# Nanobody recognition of a helix-turn-helix protein

The target was a helix-turn-helix domain-containing protein from Hyphomicrobiales, possibly represented here by a single domain.

Target sequence: MTIDIDDMLGMAPAKKRRKARSSRGPLHDLLTQALPDFMHARDGVCDLDRLAEKLDMTRQGVYKWFKPGRANRIPAKQVEEIVKLSANQRKRGREFVPATREDFWQFLS

Starting nanobody sequence: QVQLVESGGGLVQAGGSLTLSCVASGRTPRLLTMGWFRQAPGKEREFVAAIRRSDGITNYADSVKGRFTISRDDAKNTVYLQMNSLKPEETAVYYCAAIFSPDIIADPERYAYWGQGTQVTVSS

Modelled complex:
């Protein structure tokens, strides 16, 4: 599931423009806040493909966190890696708050 | 880690007014939008109103526009819902909810934190 409503790269200017990717839920929103270095500049959400590369995971492995259902789920091992990544983010706005393990409590699988 | 606590519910006559409050505590800087949902017996939880923290932009369900007003007090980490001209069909449990995104979204699946709810009963 790599492409949502993607433009197949435009022949017509406005009709073929790629639609911005949207959040896949509250876990994705949290990752967006926690990992500003990984944010799509255009989309305003965490780039899960870049995150998968950084975590040495397949795309499928990361996207499983967002399978349909009420709650997003992420293994504790990956939470530990993300907390480390968040502590080392360079693109920090004034409102940036590094992630902690407790921020992910409701999402643990 | 984050708690949302509603208050202000109760019994009110049709045409009356009521103000709900929701106090957030814990790691509240991550809560970029807060809002209200309601659930009547036998029905799905439905969006009522939400307010973005950064600029105060609001969104309302069509059924409450002009009668309900959402507002915030950032110093107290509190969001209010002023409900005027209440109708019997607005009898429901009202839930405060918060989301990590600045998007004002009506989908309850996007909200990360929820209060326990406060009962509003509108008598005819």
């Amino acid at each position: 599931m790599t492409i949502d409503i993607d433009d197949m790269l435009g022949m017509a200017p406005a009709k073929k423009r790629r639609k911005a990717r949207s959040s896949r839920g509250p876990l994705h929103d949290l990752l967006t806040q926690a990992l500003p270095d990984f944010m799509h500049a255009r989309d305003g959400v965490c780039d899960l493909d870049r995150l998968a590369e950084k975590l040495d995971m397949t795309r499928q492995g990361v996207y499983k966190w967002f399978k349909p259902g009420r709650a997003n789920r992420i293994p504790a091992k990956q939470v530990e890696e993300i907390v480390k990544l968040s502590a080392n983010q360079r693109k920090r706005g004034r409102e940036f708050v590094p992630a902690t393990r407790e921020d992910f409590w409701q999402f643990l699988s | 880690q984050v708690q949302l606590v509603e208050s202000g519910g109760g019994l009110v006559q049709a045409g009356g007014s009521l103000t709900l409050s929701c106090v957030a505590s814990g790691r509240t800087p991550r809560l970029l939008t807060m809002g209200w949902f309601r659930q009547a017996p036998g029905k799905e939880r439905e969006f009522v109103a939400a307010i973005r923290r950064s600029d105060g932009i609001t969104n309302y369900a069509d059924s409450v526009k002009g009668r309900f007003t959402i507002s915030r007090d950032d110093a107290k980490n509190t969001v209010y819902l002023q409900m005027n001209s209440l109708k019997p069909e607005e009898t429901a449990v009202y839930y405060c909810a918060a989301i990590f995104s600045p998007d004002i979204i009506a989908d309850p699946e996007r909200y990360a934190y929820w209060g326990q709810g406060t009962q509003v009963t509108v008598s005819s």

The target's site comprised two helical stretches, P26 to Q33 and E102 to F107, and adjoining loops around S23 and V97. It offered acidic side chains, hydrophobic surface and accessible backbone. Numbering runs sequentially along each chain, without an antibody scheme.

Each mutant was made from the best design so far, and its substitutions were carried forward only if it improved on that design. All structures and effects on binding were computed, not measured.

## E109D

Binder E109, in CDR3, lay against target R70. E109D left predicted binding level with the starting design. The shorter acid only grazed target P26, suggesting that the R70 contact contributed little.

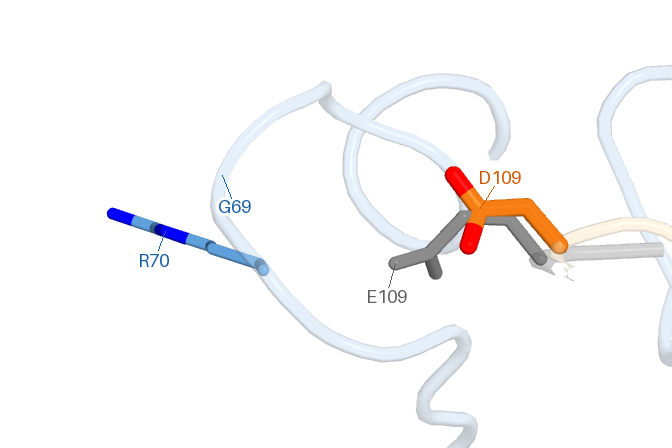
E109D near target G69 and R70, with the old side chain gray, the new one orange and target residues blue. Throughout, dashed lines are the polar contacts of just the one model drawn; the discussion ignores those that don't recur across predictions.

## F100G

Binder F100, in CDR3, rested against target D29, L30, Q33 and F107, and its backbone hydrogen-bonded to Q33. With F100G, binding was expected to be comparable. Glycine kept only faint contact with D29 and Q33. Binder R27 and R110 gained packing against target V97 and G25, respectively, which may have compensated, although binder R30 lost its packing against target D103.

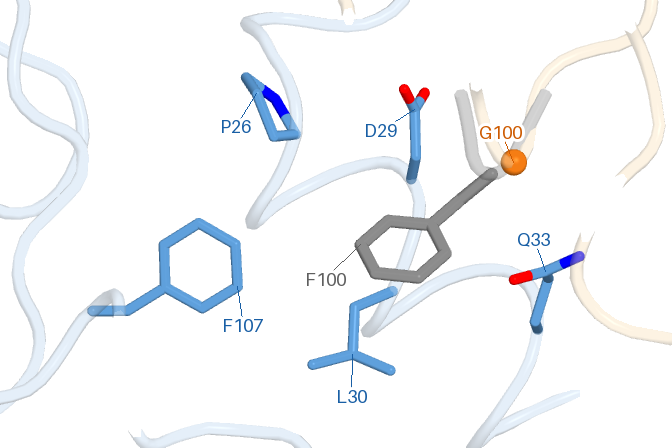
F100G with target P26, D29, L30, Q33 and F107.

## I57S

Binder I57, in CDR2, had no persistent target contact. The I57S mutant was predicted to engage the target about as strongly as the starting design. Serine made no lasting contact either, consistent with a position outside the interface.

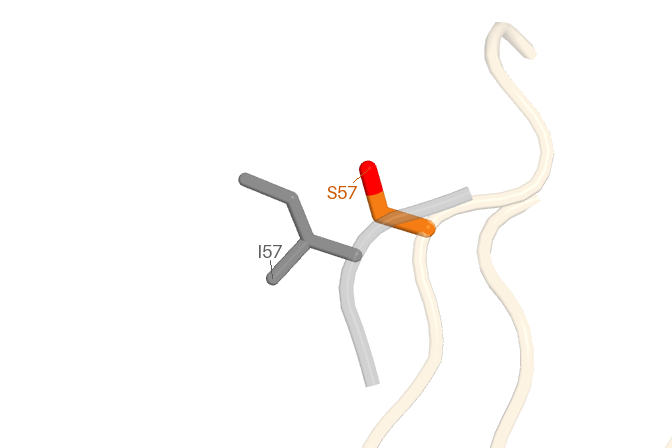
I57S, with no target residue close enough to draw.

## R30E

Binder R30, in CDR1, lay against target L30, Q33, V97 and D103. It formed a salt bridge with D103 and hydrogen bonds to the V97 and P98 backbone, while its own backbone bonded to Q33. Under R30E, predicted binding was far worse, and the complex could not be modelled reliably. Glutamate probably failed because it lacks arginine's hydrogen-bond donors and would face a like charge at D103.

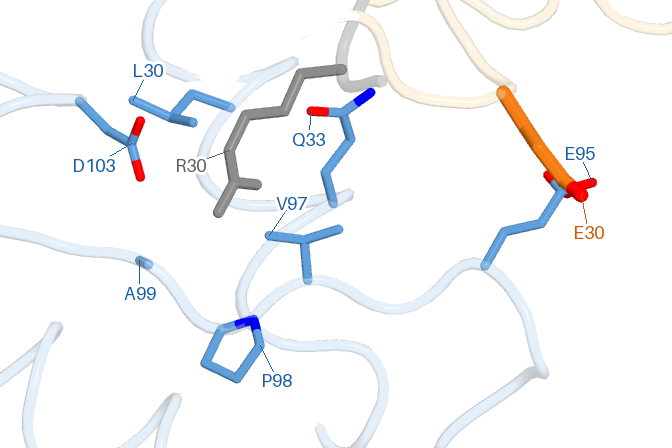
R30E laid onto the earlier pose, with target L30, Q33, V97, P98 and D103.

## E109N

E109N removed the charge from the binder glutamate beside target R70. Predicted binding stayed flat. Like aspartate, asparagine merely brushed target P26, so a negative charge seemed unnecessary here.

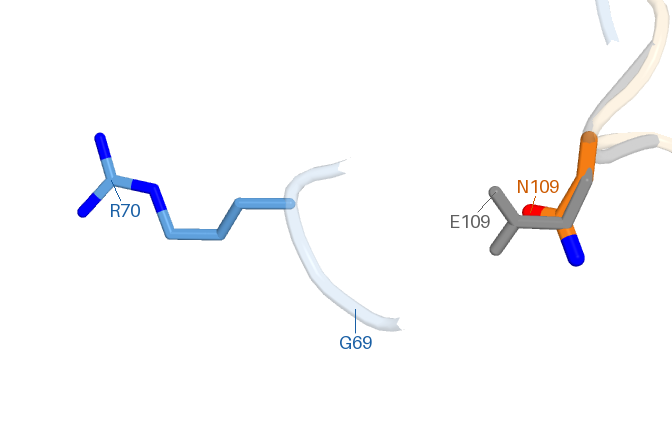
E109N with target G69 and R70.

## R110K

Binder R110, in CDR3, hydrogen-bonded to target S23 and formed a salt bridge with target D29. With R110K, binding was expected to be far poorer, and no dependable binding mode emerged. Lysine retains the charge, so arginine's reach or its branched array of hydrogen-bond donors probably mattered.

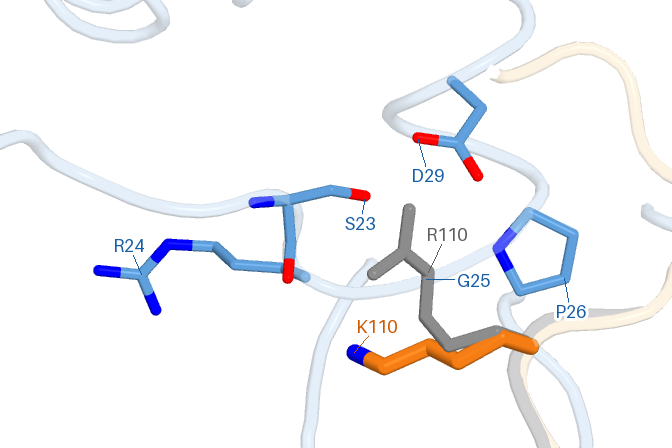
R110K laid onto the earlier pose, with target S23, G25, P26 and D29.

## R27N/R30G

R27N/R30G replaced two CDR1 arginines, both of which paired with target D103 and hydrogen-bonded to the target's P98 backbone. The mutant was predicted to engage the target far less strongly, and its placement was uncertain. Losing these polar anchors was a plausible cause, but neither substitution was tested alone.

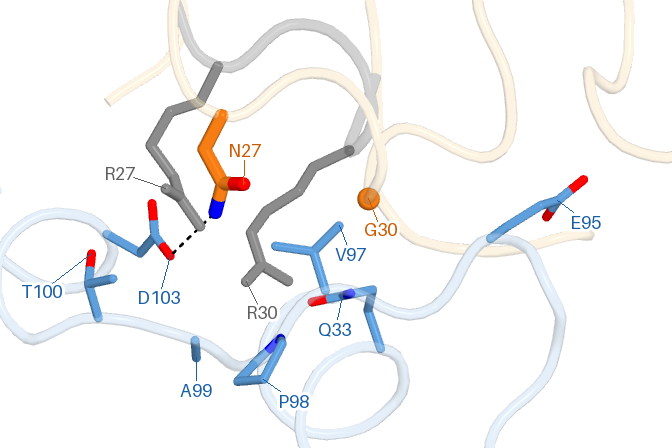
R27N/R30G with target Q33, V97, P98, T100 and D103.

## R30L/R110H

R30L/R110H replaced binder arginines that formed salt bridges with target D103 and D29, respectively. Under this pair, predicted binding was far worse, with no trustworthy model of the complex. Leucine cannot form a salt bridge, and histidine is short and mostly neutral. Either could have been responsible, given the earlier losses at both positions.

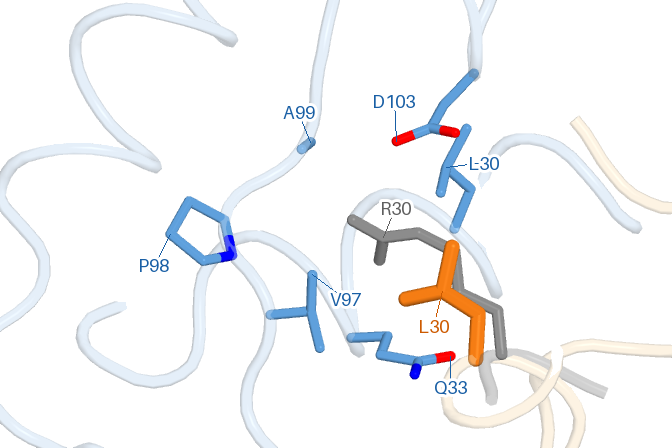
R30L with target L30, Q33, V97, P98 and D103.

## I99R

Binder I99, in CDR3, only brushed target D29. I99R raised predicted binding and gave a new best design so far. R99 formed a salt bridge with D29, and binder S101 settled against the same residue. Binder R110 gave up its own bridge to D29 and gained a hydrogen bond to the target's S23 backbone. A positive side chain probably suited this acidic spot better than a hydrocarbon did.

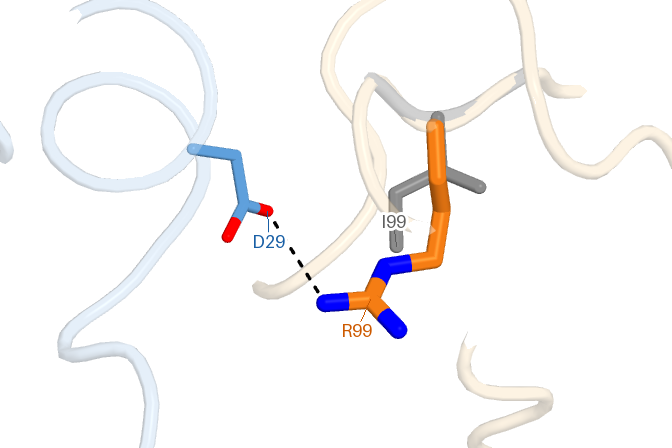
I99R with target D29.

## I105T/E109D

I105T/E109D altered CDR3, where I105 had no lasting target contact and E109 now grazed target P26. With both substitutions, binding was expected to be better, and both were kept. The contacts stayed the same and did not explain the gain. E109D alone had been neutral, but that was before I99R, so the credit could not be assigned.

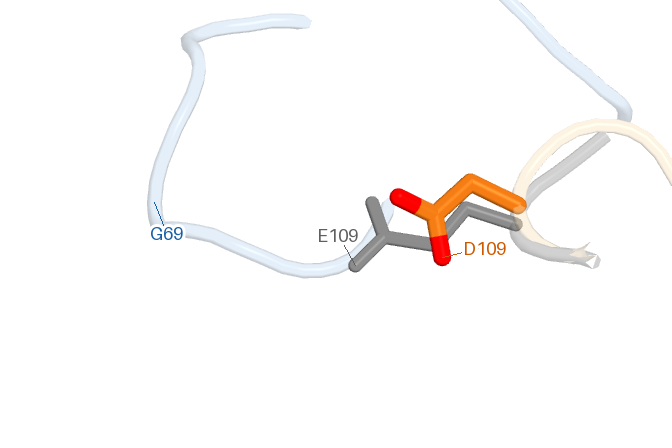
E109D with target G69.

## I57S

I57S was tried again in the updated binder, where I57 still lacked a regular target partner. The mutant was predicted to engage the target about as strongly as the best design so far. Serine again found no partner, and isoleucine stayed.

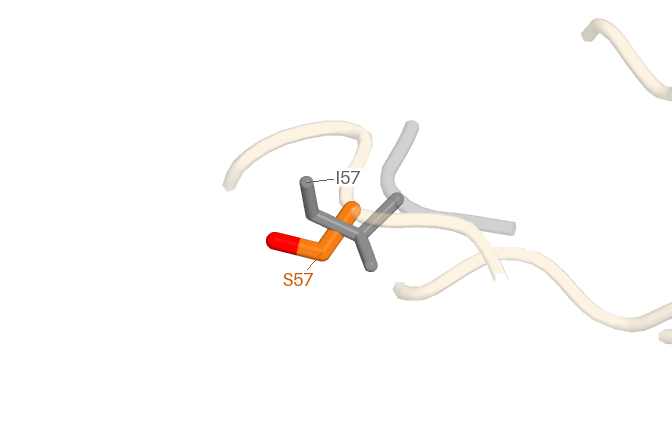
I57S, with no target residue within drawing range.

## T33S/M34F

Neither T33 nor M34, in the binder's CDR1, contacted the target consistently. Under T33S/M34F, predicted binding was better, and the pair was carried forward. The new residues also stayed off the target, but binder R27 gained a hydrogen bond to target T100, while binder F100 lost its packing against target Q33. Position 34 usually faces a nanobody's core, so an indirect adjustment of CDR1 was plausible, although the two effects were not separated.

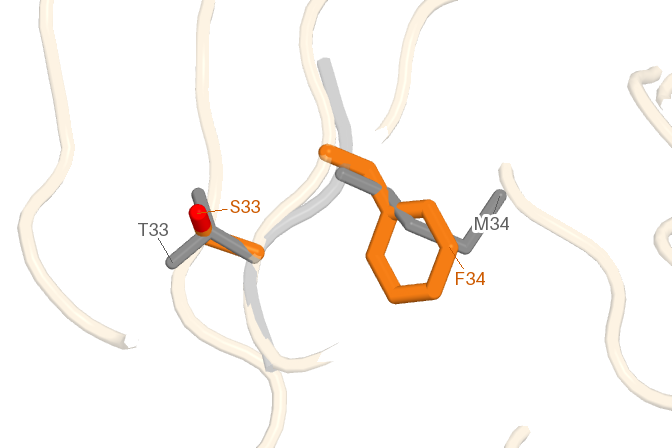
T33S/M34F, with no target residue near enough to show.

## R53H

Binder R53, in CDR2, made glancing contact with target E95. R53H left predicted binding essentially flat. Histidine had no persistent contact, and binder R27 lost its hydrogen bond to target T100. That bond was therefore unlikely to explain the preceding gain by itself.

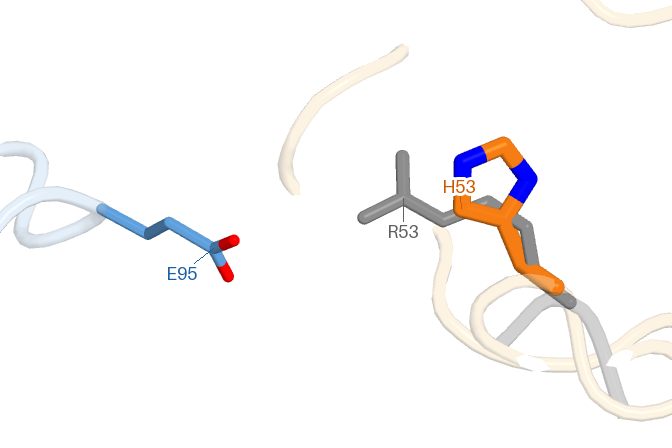
R53H with target E95.

## D109Y/Y111M

Binder D109 and Y111, in CDR3, both lightly touched target P26. With D109Y/Y111M, binding was expected to be comparable. Both new residues skimmed P26, and Y109 also brushed target G25. This edge of the interface apparently tolerated the pair without benefiting from it.

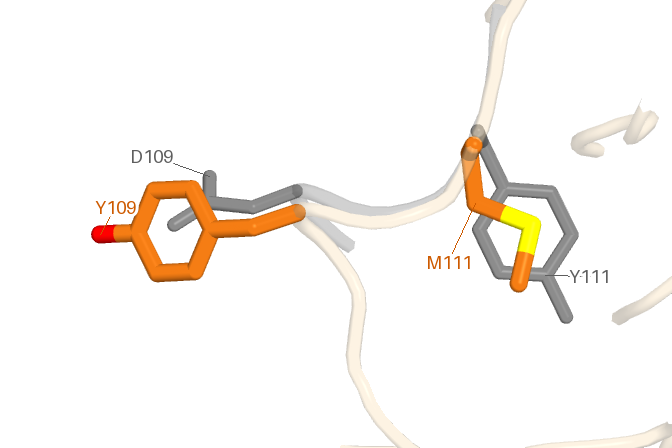
D109Y/Y111M, with no target residue close enough to draw.

## Y111R

Y111R put a positive charge in place of the binder tyrosine that grazed target P26. The mutant was predicted to engage the target far less strongly and could not be positioned with confidence. So slight a contact did not explain the loss. Since methionine had been tolerated alongside D109Y, the position may have needed an uncharged, largely hydrophobic side chain to support CDR3.

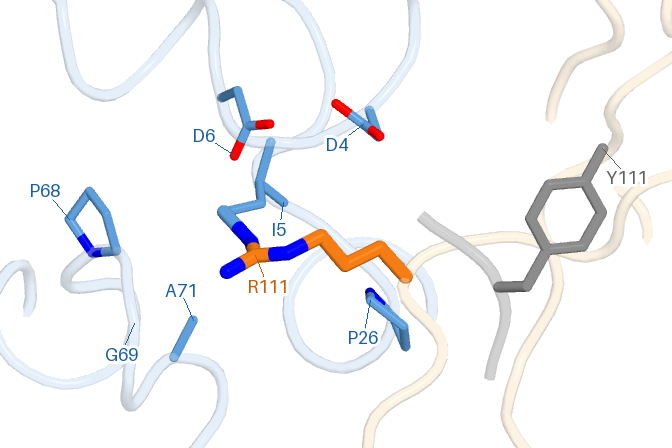
Y111R with target D4, I5, D6, P26 and P68.

## R27L

Binder R27 lay against target D103 in a salt bridge and hydrogen-bonded to target T100 and the P98 backbone. Under R27L, predicted binding was little affected, although leucine retained only a light touch on D103. R27 thus seemed dispensable despite its contacts, which pointed to R30G as the likelier cause of the loss with R27N/R30G.

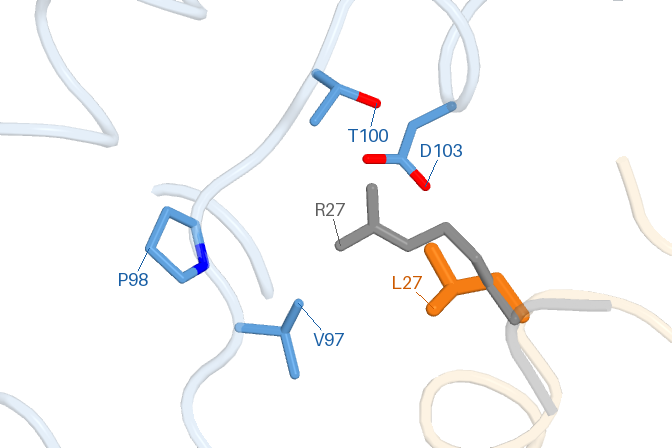
R27L with target V97, P98, T100 and D103.

## Y113F

Binder Y113, at the end of CDR3, brushed target D103 and Q106. Y113F raised predicted binding and was kept. Phenylalanine only grazed Q106, so no new contact explained the gain. Removing a hydroxyl that lacked a good partner was one possible benefit.

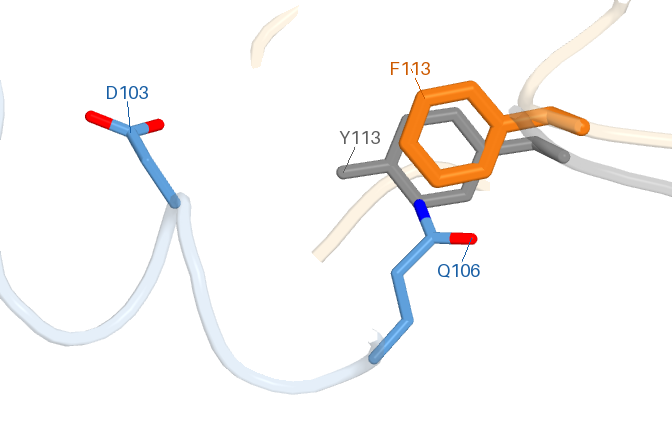
Y113F with target D103 and Q106.

## P29I

Binder P29, in CDR1, made marginal contact with target V97. With P29I, binding was expected to be far poorer, and the binder had no reliable placement. Proline restricts the backbone, so it may have held the loop in a shape that presented neighbouring R30 to the target.

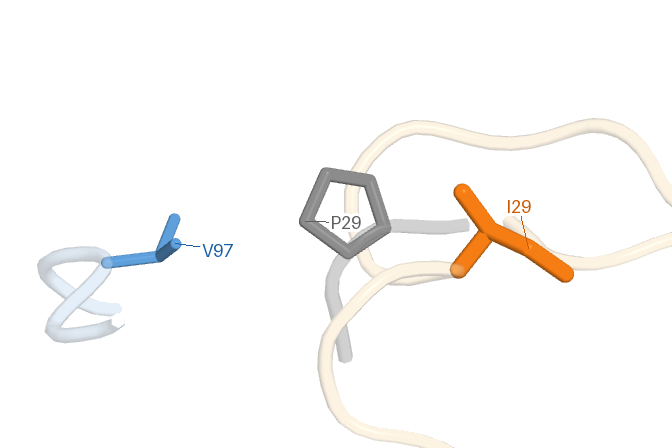
P29I laid onto the earlier pose, with target V97.

## F113L

Binder F113 lightly touched target Q106. The F113L mutant was predicted to engage the target about as strongly as the best design so far. Leucine kept that touch, and binder R110 gained a further hydrogen bond to target S23. A nonpolar side chain apparently sufficed without a ring, and phenylalanine stayed.

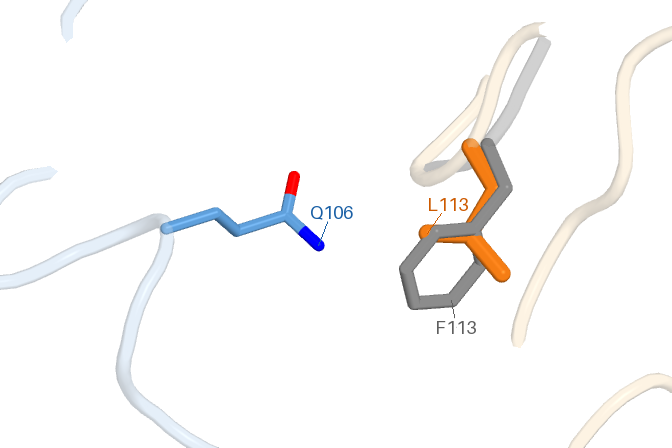
F113L with target Q106.

## The final design and the target's preferences

The best design overall carried T33S/M34F/I99R/I105T/E109D/Y113F. Its predicted binding was far better than that of the starting nanobody, and its interface was modelled with confidence.

Final sequence: QVQLVESGGGLVQAGGSLTLSCVASGRTPRLLSFGWFRQAPGKEREFVAAIRRSDGITNYADSVKGRFTISRDDAKNTVYLQMNSLKPEETAVYYCAARFSPDITADPDRYAFWGQGTQVTVSS

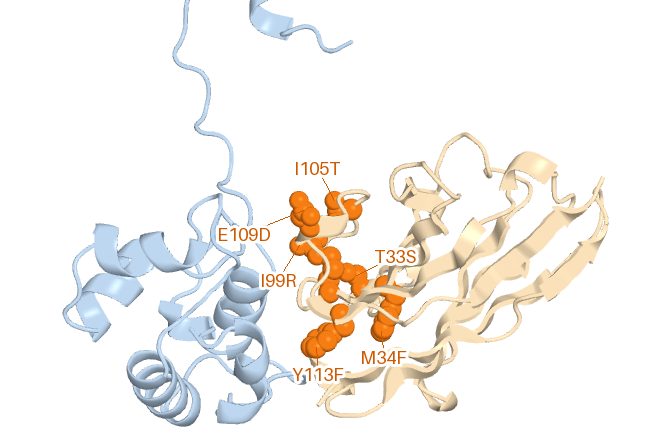
The final complex, with the target pale blue, the binder pale orange and side chains that differ from the start as orange spheres.

The predictions favored arginines facing the target's acids and loop backbone. Binder R30 paired with target D103 and bonded to Q33 and the V97 and P98 backbone. Binder R99 paired with target D29, and binder R110 held the target's S23 backbone. Binder R27 and F100 also made extensive contacts, with F100 again lying against target Q33 in the final model, yet they tolerated leucine and glycine, respectively.

Around these anchors, the predictions favored a binder with proline at 29, a large uncharged residue at 111, and phenylalanine or leucine at 113. T33S/M34F and I105T/E109D were favored as pairs, despite little direct contact.

They argued against reversing the charge of binder R30 and against lysine at 110, although the latter was tested only before I99R. They also disfavored isoleucine at 29 and arginine at 111, binder positions where the original residues scarcely met the target but may have shaped the loops that did.